Mutations in a minibinder against a Vagococcus acetyltransferase

Target, an acetyltransferase from Vagococcus: MKRATKEQGNQIFELYKTLINSQANLEPYFFKEAEQTKKFIKEMIMDELSDFLIVEEGNHVLGFLAIREVTSPEYPMFRKRKSAYILDLVVLPSQRRMGYAKELLESAISWQEERKLEYLELCVLSSNKEAQKLYESIGFEPFSHQMILKN

Starting binder: MSKKEKLKKEMKKLRKQLKALKKQMKEVKKFMKYQIGIARMHLQKEYRLLQTVYMMVLAEYAEVKEEYNR

Every structure and every effect on binding described here comes from computation, not from experiment.

1. The starting binder is the first parent sequence. F31E/H42K replaces its F31, which rests against target M44, S50 and R68, and its H42, which hydrogen-bonds to target Y85. How does this mutant stack up against the parent sequence on binding? Prediction: Far behind it, so the mutations are dropped. The binder can no longer be placed reliably on the target. A carboxylate probably substitutes poorly for a packed aromatic ring, and a flexible lysine may not fit against Y85 as histidine does, but the two effects cannot be separated.

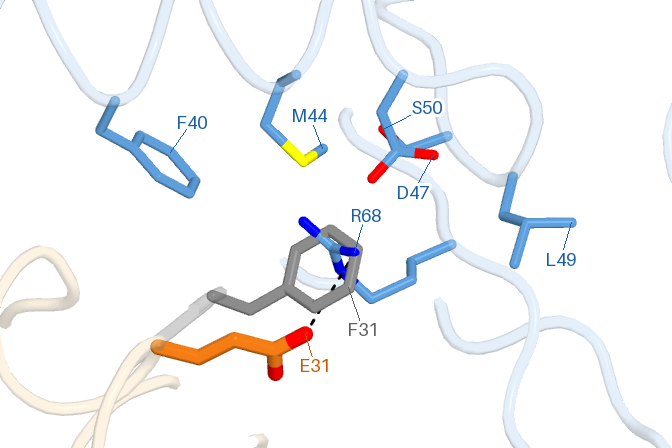
F31E is shown with target F40, M44, D47, L49, S50 and R68, with the old side chain in gray, the new one in orange and target residues in blue. Only one of the repeated predictions is pictured each time, with dashes for its possible hydrogen bonds; the text goes by what most predictions agree on, which may be fewer bonds.

2. L21Q/L43Y/V53I alters three nonpolar contacts: binder L21 with target E74, binder L43 with target R68 and L87, and binder V53 with target Y75. Is complex formation favoured or disfavoured? Prediction: Strongly disfavoured, and the parent sequence stays. No dependable model of the complex emerges. One possibility is that tyrosine is too bulky for the space beside R68 and L87, though this mutant does not isolate it.

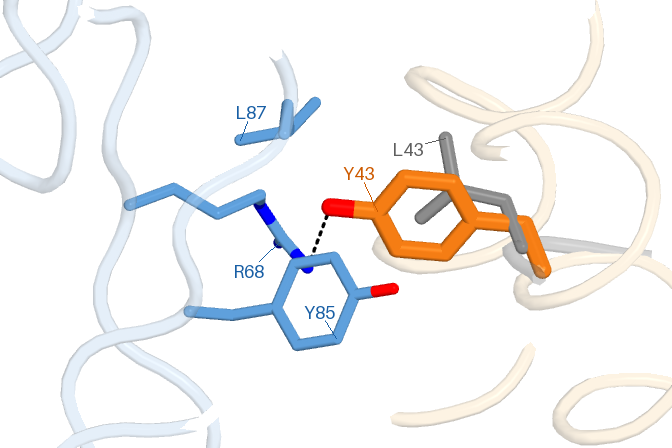
L43Y is shown with target R68, Y85 and L87.

3. A20V enlarges an alanine in the binder's first helix that touches target E74. What does it do to the strength of the complex? Prediction: Nothing notable, and it is not adopted here. Valine touches the same glutamate, so its extra carbons appear to fit without finding a new partner.

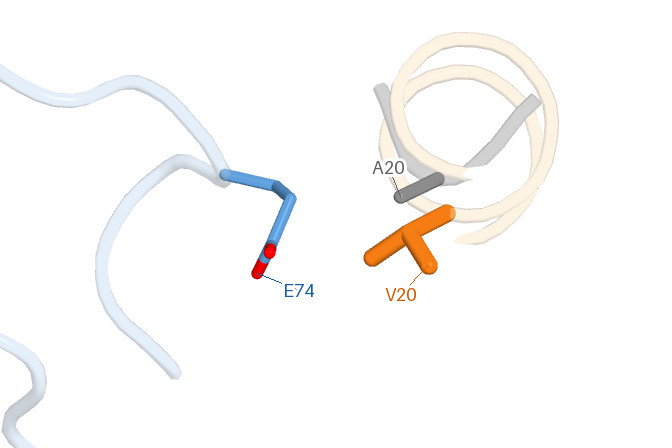
A20V is shown beside target E74.

4. K30V replaces a lysine in the binder's first helix that forms a salt bridge with target D47. Does the binder become less sticky toward the target? Prediction: Yes, less sticky, so lysine stays. The mutant's position on the target is uncertain. Valine is short and uncharged and cannot pair with aspartate, which plausibly accounts for the loss.

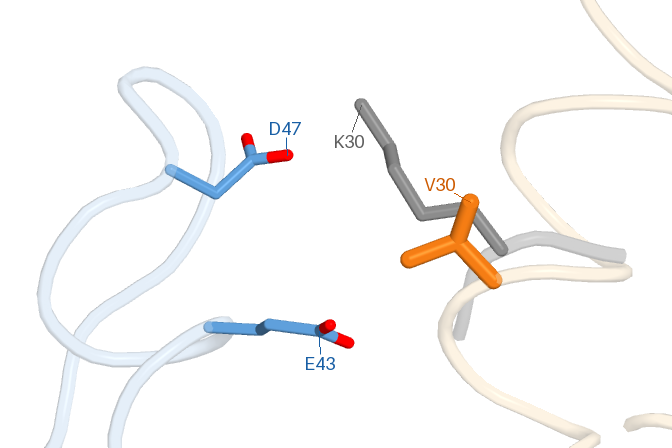
K30V is shown with target E43 and D47.

5. K16R exchanges one positive side chain for another at a first-helix position with no lasting target contact. How does the mutant compare with the parent sequence on binding? Prediction: Roughly level, and it is not kept. Arginine finds no steady partner either, which suggests that the position lies outside the interface.

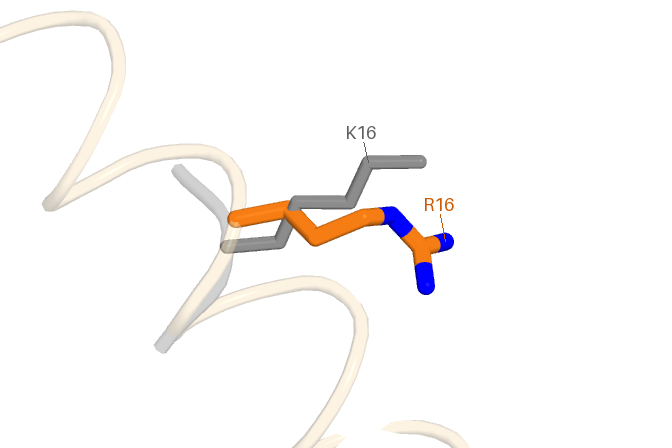
K16R is shown with no target residue near enough to draw.

6. I38L/L43I/E46A changes the binder's second helix. Binder I38 lies against target Q23, F31, C123 and L125, with a backbone hydrogen bond to Q23. Binder L43 touches target R68 and L87, and binder E46 forms a salt bridge with that same arginine. Do these mutations favour or disfavour the complex? Prediction: They disfavour it greatly and are discarded. The new contacts cannot be assigned with confidence. Alanine necessarily gives up the charge pair, and moving the branch points of two packed side chains may spoil their fit as well.

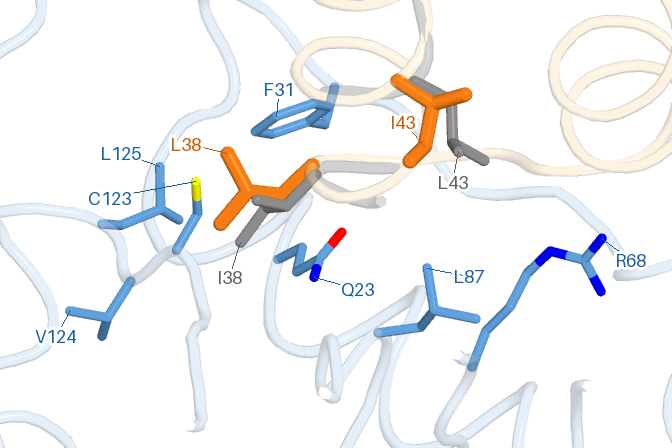
I38L and L43I are shown with target Q23, F31, R68, L87, C123, V124 and L125.

7. K45R replaces a lysine in the binder's second helix that hydrogen-bonds to target Q146. What happens to the strength of the complex? Prediction: Nothing notable, so the parent sequence stands. Arginine keeps the hydrogen bond and also leans against Q146. Either long hydrogen-bond donor seems able to serve here.

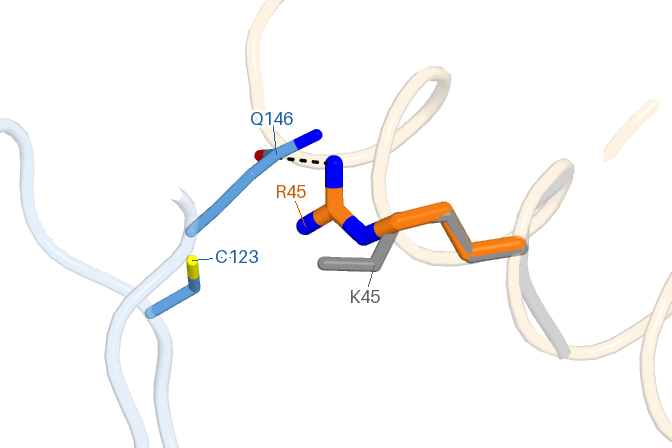
K45R is shown with target C123 and Q146.

8. Q17L/A39G changes binder Q17, which only grazes target E74, Y75 and P76 from the first helix, and binder A39, which sits against target L87 from the second. Is this mutant less sticky toward the target? Prediction: Yes, less sticky, and it is set aside. L17 now rests on E74 and Y75, but G39 hardly reaches target L87 and D88. Binder F31 trades target S50 and R68 for F40 and D47, and binder I36 picks up target A34. Glycine removes a contacting methyl group and tends to loosen helices, which may outweigh anything the leucine adds.

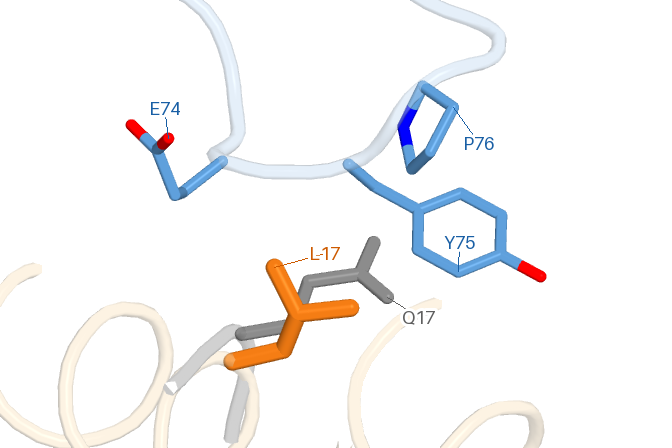
Q17L is shown with target E74, Y75 and P76.

9. E46G/L50I replaces binder E46, the salt-bridge partner of target R68, and binder L50, which touches target P73 one helical turn further on. Where does the mutant stand against the parent sequence on binding? Prediction: Behind it, so neither mutation is retained. No trustworthy bound arrangement is found. Losing the charge pair and placing glycine in a helix are likely costs, although the reshaped side chain at position 50 could contribute.

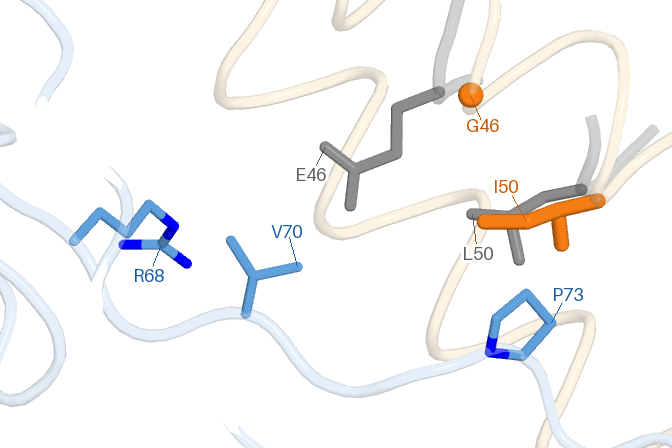
L50I and E46G are shown with target R68, V70 and P73.

10. Y34D/V53I changes binder Y34, which lies on target K39 and F40 at the end of the first helix, and binder V53, which meets target Y75 from the second. Is formation of the complex favoured or disfavoured? Prediction: Favoured, and this mutant becomes the parent sequence. I53 reaches target P73, Y75 and F78, while binder L49 loses touch with F78. D34 stays on F40 but lies near the like charge of target E43, and binder Q17 gains a hydrogen bond to the backbone of target E74. Fuller nonpolar packing against the target loop may explain the gain, but neither mutation is tested alone.

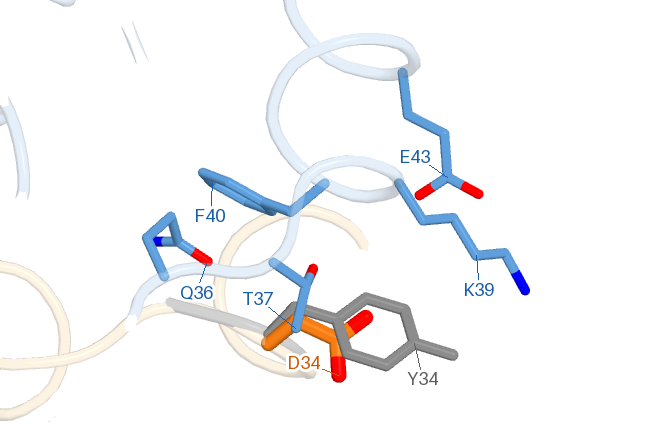
Y34D is shown with target Q36, T37, K39, F40 and E43.

11. Q35A shortens a glutamine in the loop between the binder's helices that hydrogen-bonds to target Q36 and touches target F40. What does this do to the strength of the complex? Prediction: It strengthens it, and Q35A joins the parent sequence. Alanine keeps the F40 contact without that hydrogen bond. Binder K30 and F31 now touch target E43, binder F31 leaves target R68, and binder K33 no longer sits near the like charge of target K39, though binder E27 approaches target D47. The loop may settle more comfortably without glutamine, but these mixed changes give no clear explanation.

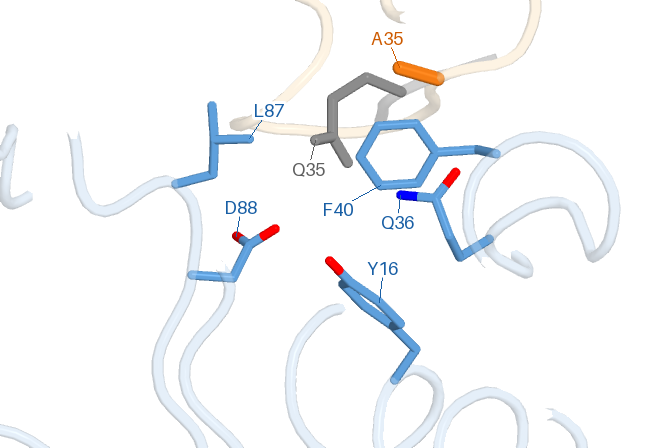
Q35A is shown with target Y16, Q36, F40, L87 and D88.

12. K30R/A39F alters binder K30, which touches target E43 and pairs with target D47, and binder A39, which contacts target L87. Does the binder lose stickiness toward the target? Prediction: Yes, it is far less sticky, and both mutations are dropped. R30 preserves the salt bridge, and F39 presses on target F40, R68, Y85 and L87. However, binder F31 loses target E43 and S50, and binder D34 gives up a backbone hydrogen bond to target T37 while pairing with target K39. The large ring may act as a wedge that displaces its neighbours, although an effect of arginine cannot be excluded.

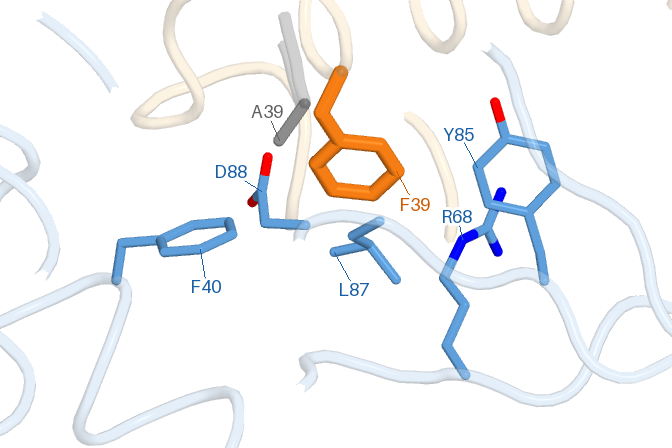
A39F is shown with target F40, R68, Y85, L87 and D88.

13. E60D shortens an acidic side chain in the binder's second helix that has no persistent contact with the target. How does this mutant stack up against the parent sequence on binding? Prediction: Roughly level, so glutamate stays. Aspartate is likewise without a partner, probably because it is too far from the target. Contacts appear elsewhere, between binder Q17 and target E74 and between binder L43 and target L87, with no evident benefit.

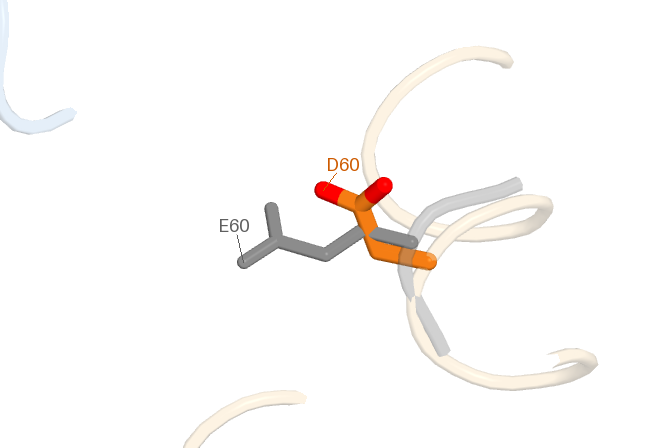
E60D is shown with no target residue close enough to include.

14. A35I puts a larger, branched side chain in place of the binder's loop alanine, which touches target F40. Does it favour or disfavour complex formation? Prediction: Neither, and alanine is retained. Isoleucine also rests on F40. Binder Q17 and I38 gain hydrogen bonds to target E74 and Q23 respectively, while binder F31 loses target S50. Since both nonpolar residues do about equally well, the earlier gain over glutamine seems unlikely to come from small size alone.

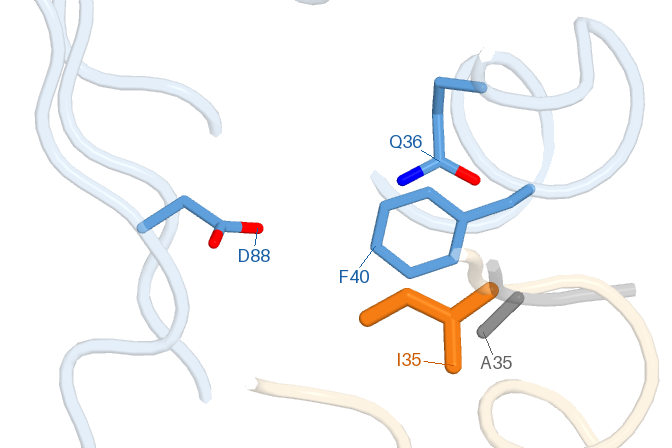
A35I is shown with target Q36, F40 and D88.

15. K45R/E46A changes two neighbours in the binder's second helix: K45, which hydrogen-bonds to target Q146, and E46, which pairs with target R68. What is the effect on the strength of the complex? Prediction: It is weakened, and the parent sequence is unchanged. R45 keeps the hydrogen bond, but A46 scarcely reaches R68, and binder L49 slips off target F78. Because K45R alone is neutral in an earlier parent sequence, the missing salt bridge is the probable cause.

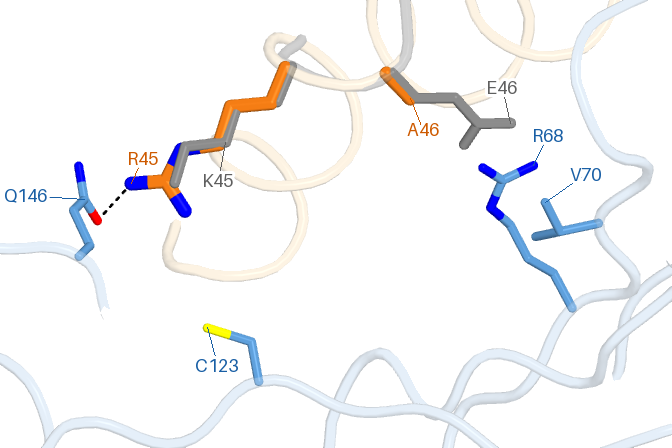
E46A and K45R are shown with target R68, V70, C123 and Q146.

16. I36W/E46G/V57Q alters binder I36, a loop residue that touches target Q36 and hydrogen-bonds to it through the backbone. It also replaces binder E46, paired with target R68, and binder V57, which lies on target Y75. Does the binder become less sticky? Prediction: Yes, much less sticky, so none of these is kept. W36 spreads over target I20, A34 and Q36 and hydrogen-bonds to the backbone of target E35. Q57 still meets Y75, but G46 has no stable contact. The lost salt bridge is again a likely factor, with the bulky tryptophan or polar glutamine possibly adding to the cost.

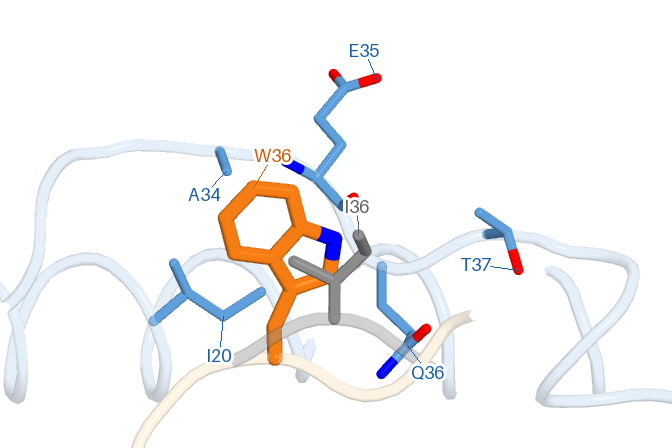
I36W is shown with target I20, A34, E35, Q36 and T37.

17. A20V/L21Q/I38M changes binder A20 and L21, both against target E74, and binder I38, which in this parent sequence touches target Q23 and F31. How does the mutant compare on binding? Prediction: Ahead of the parent sequence, which it replaces. V20 and Q21 both touch E74, and Q21 adds a hydrogen bond to its backbone. M38 contacts target Q23, C123 and L125. As A20V alone makes little difference earlier, the gain may come from the new hydrogen bond, from flexible methionine fitting the nonpolar patch, or from both.

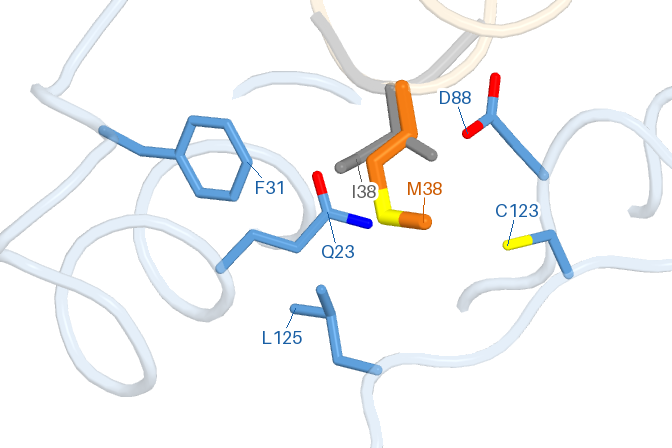
I38M is shown with target Q23, F31, D88, C123 and L125.

The best design carries A20V/L21Q/Y34D/Q35A/I38M/V53I. Its interface is modelled with confidence, and it is predicted to bind far better than the starting binder.

Final binder: MSKKEKLKKEMKKLRKQLKVQKKQMKEVKKFMKDAIGMARMHLQKEYRLLQTIYMMVLAEYAEVKEEYNR

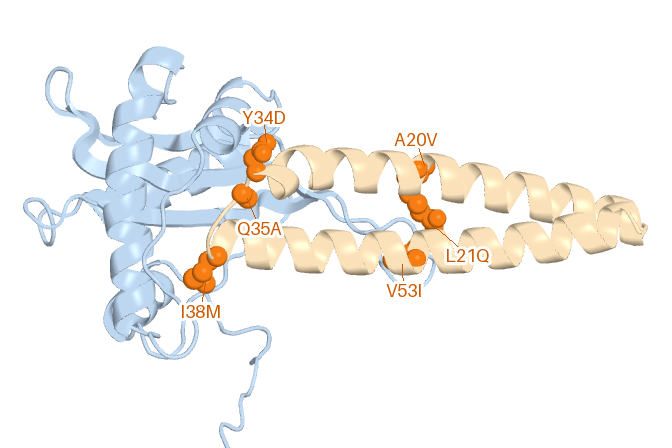
The whole final complex is shown with the target in pale blue, the binder in pale orange and the side chains that differ from the start as orange spheres.

The predictions favour a binder that combines nonpolar packing with two charge pairs: glutamate at binder position 46 for target R68, and lysine at 30 for target D47. Every mutant lacking either fares worse. Around these, they favour keeping binder F31 against target M44, a small A39 and an aliphatic L43 against target L87, and H42 against target Y85, although that evidence comes from combined mutations. Lysine or arginine at binder position 45 serves for target Q146.

Along the target loop from S72 to F78, the favoured design offers glutamines at binder positions 21 and 24 to the backbone, and nonpolar L49, L50, I53 and V57 to the proline and aromatic rings. Near the binder's own loop, the predictions prefer alanine or isoleucine to glutamine at 35, against target F40. They also support D34 and M38, which, like Q21 and I53, are favoured only as parts of combined mutations.

For predicted binding, the things to avoid are breaking either salt bridge and, more tentatively, putting glycine or a large ring at binder position 39, a charge at 31, or tyrosine or isoleucine at 43.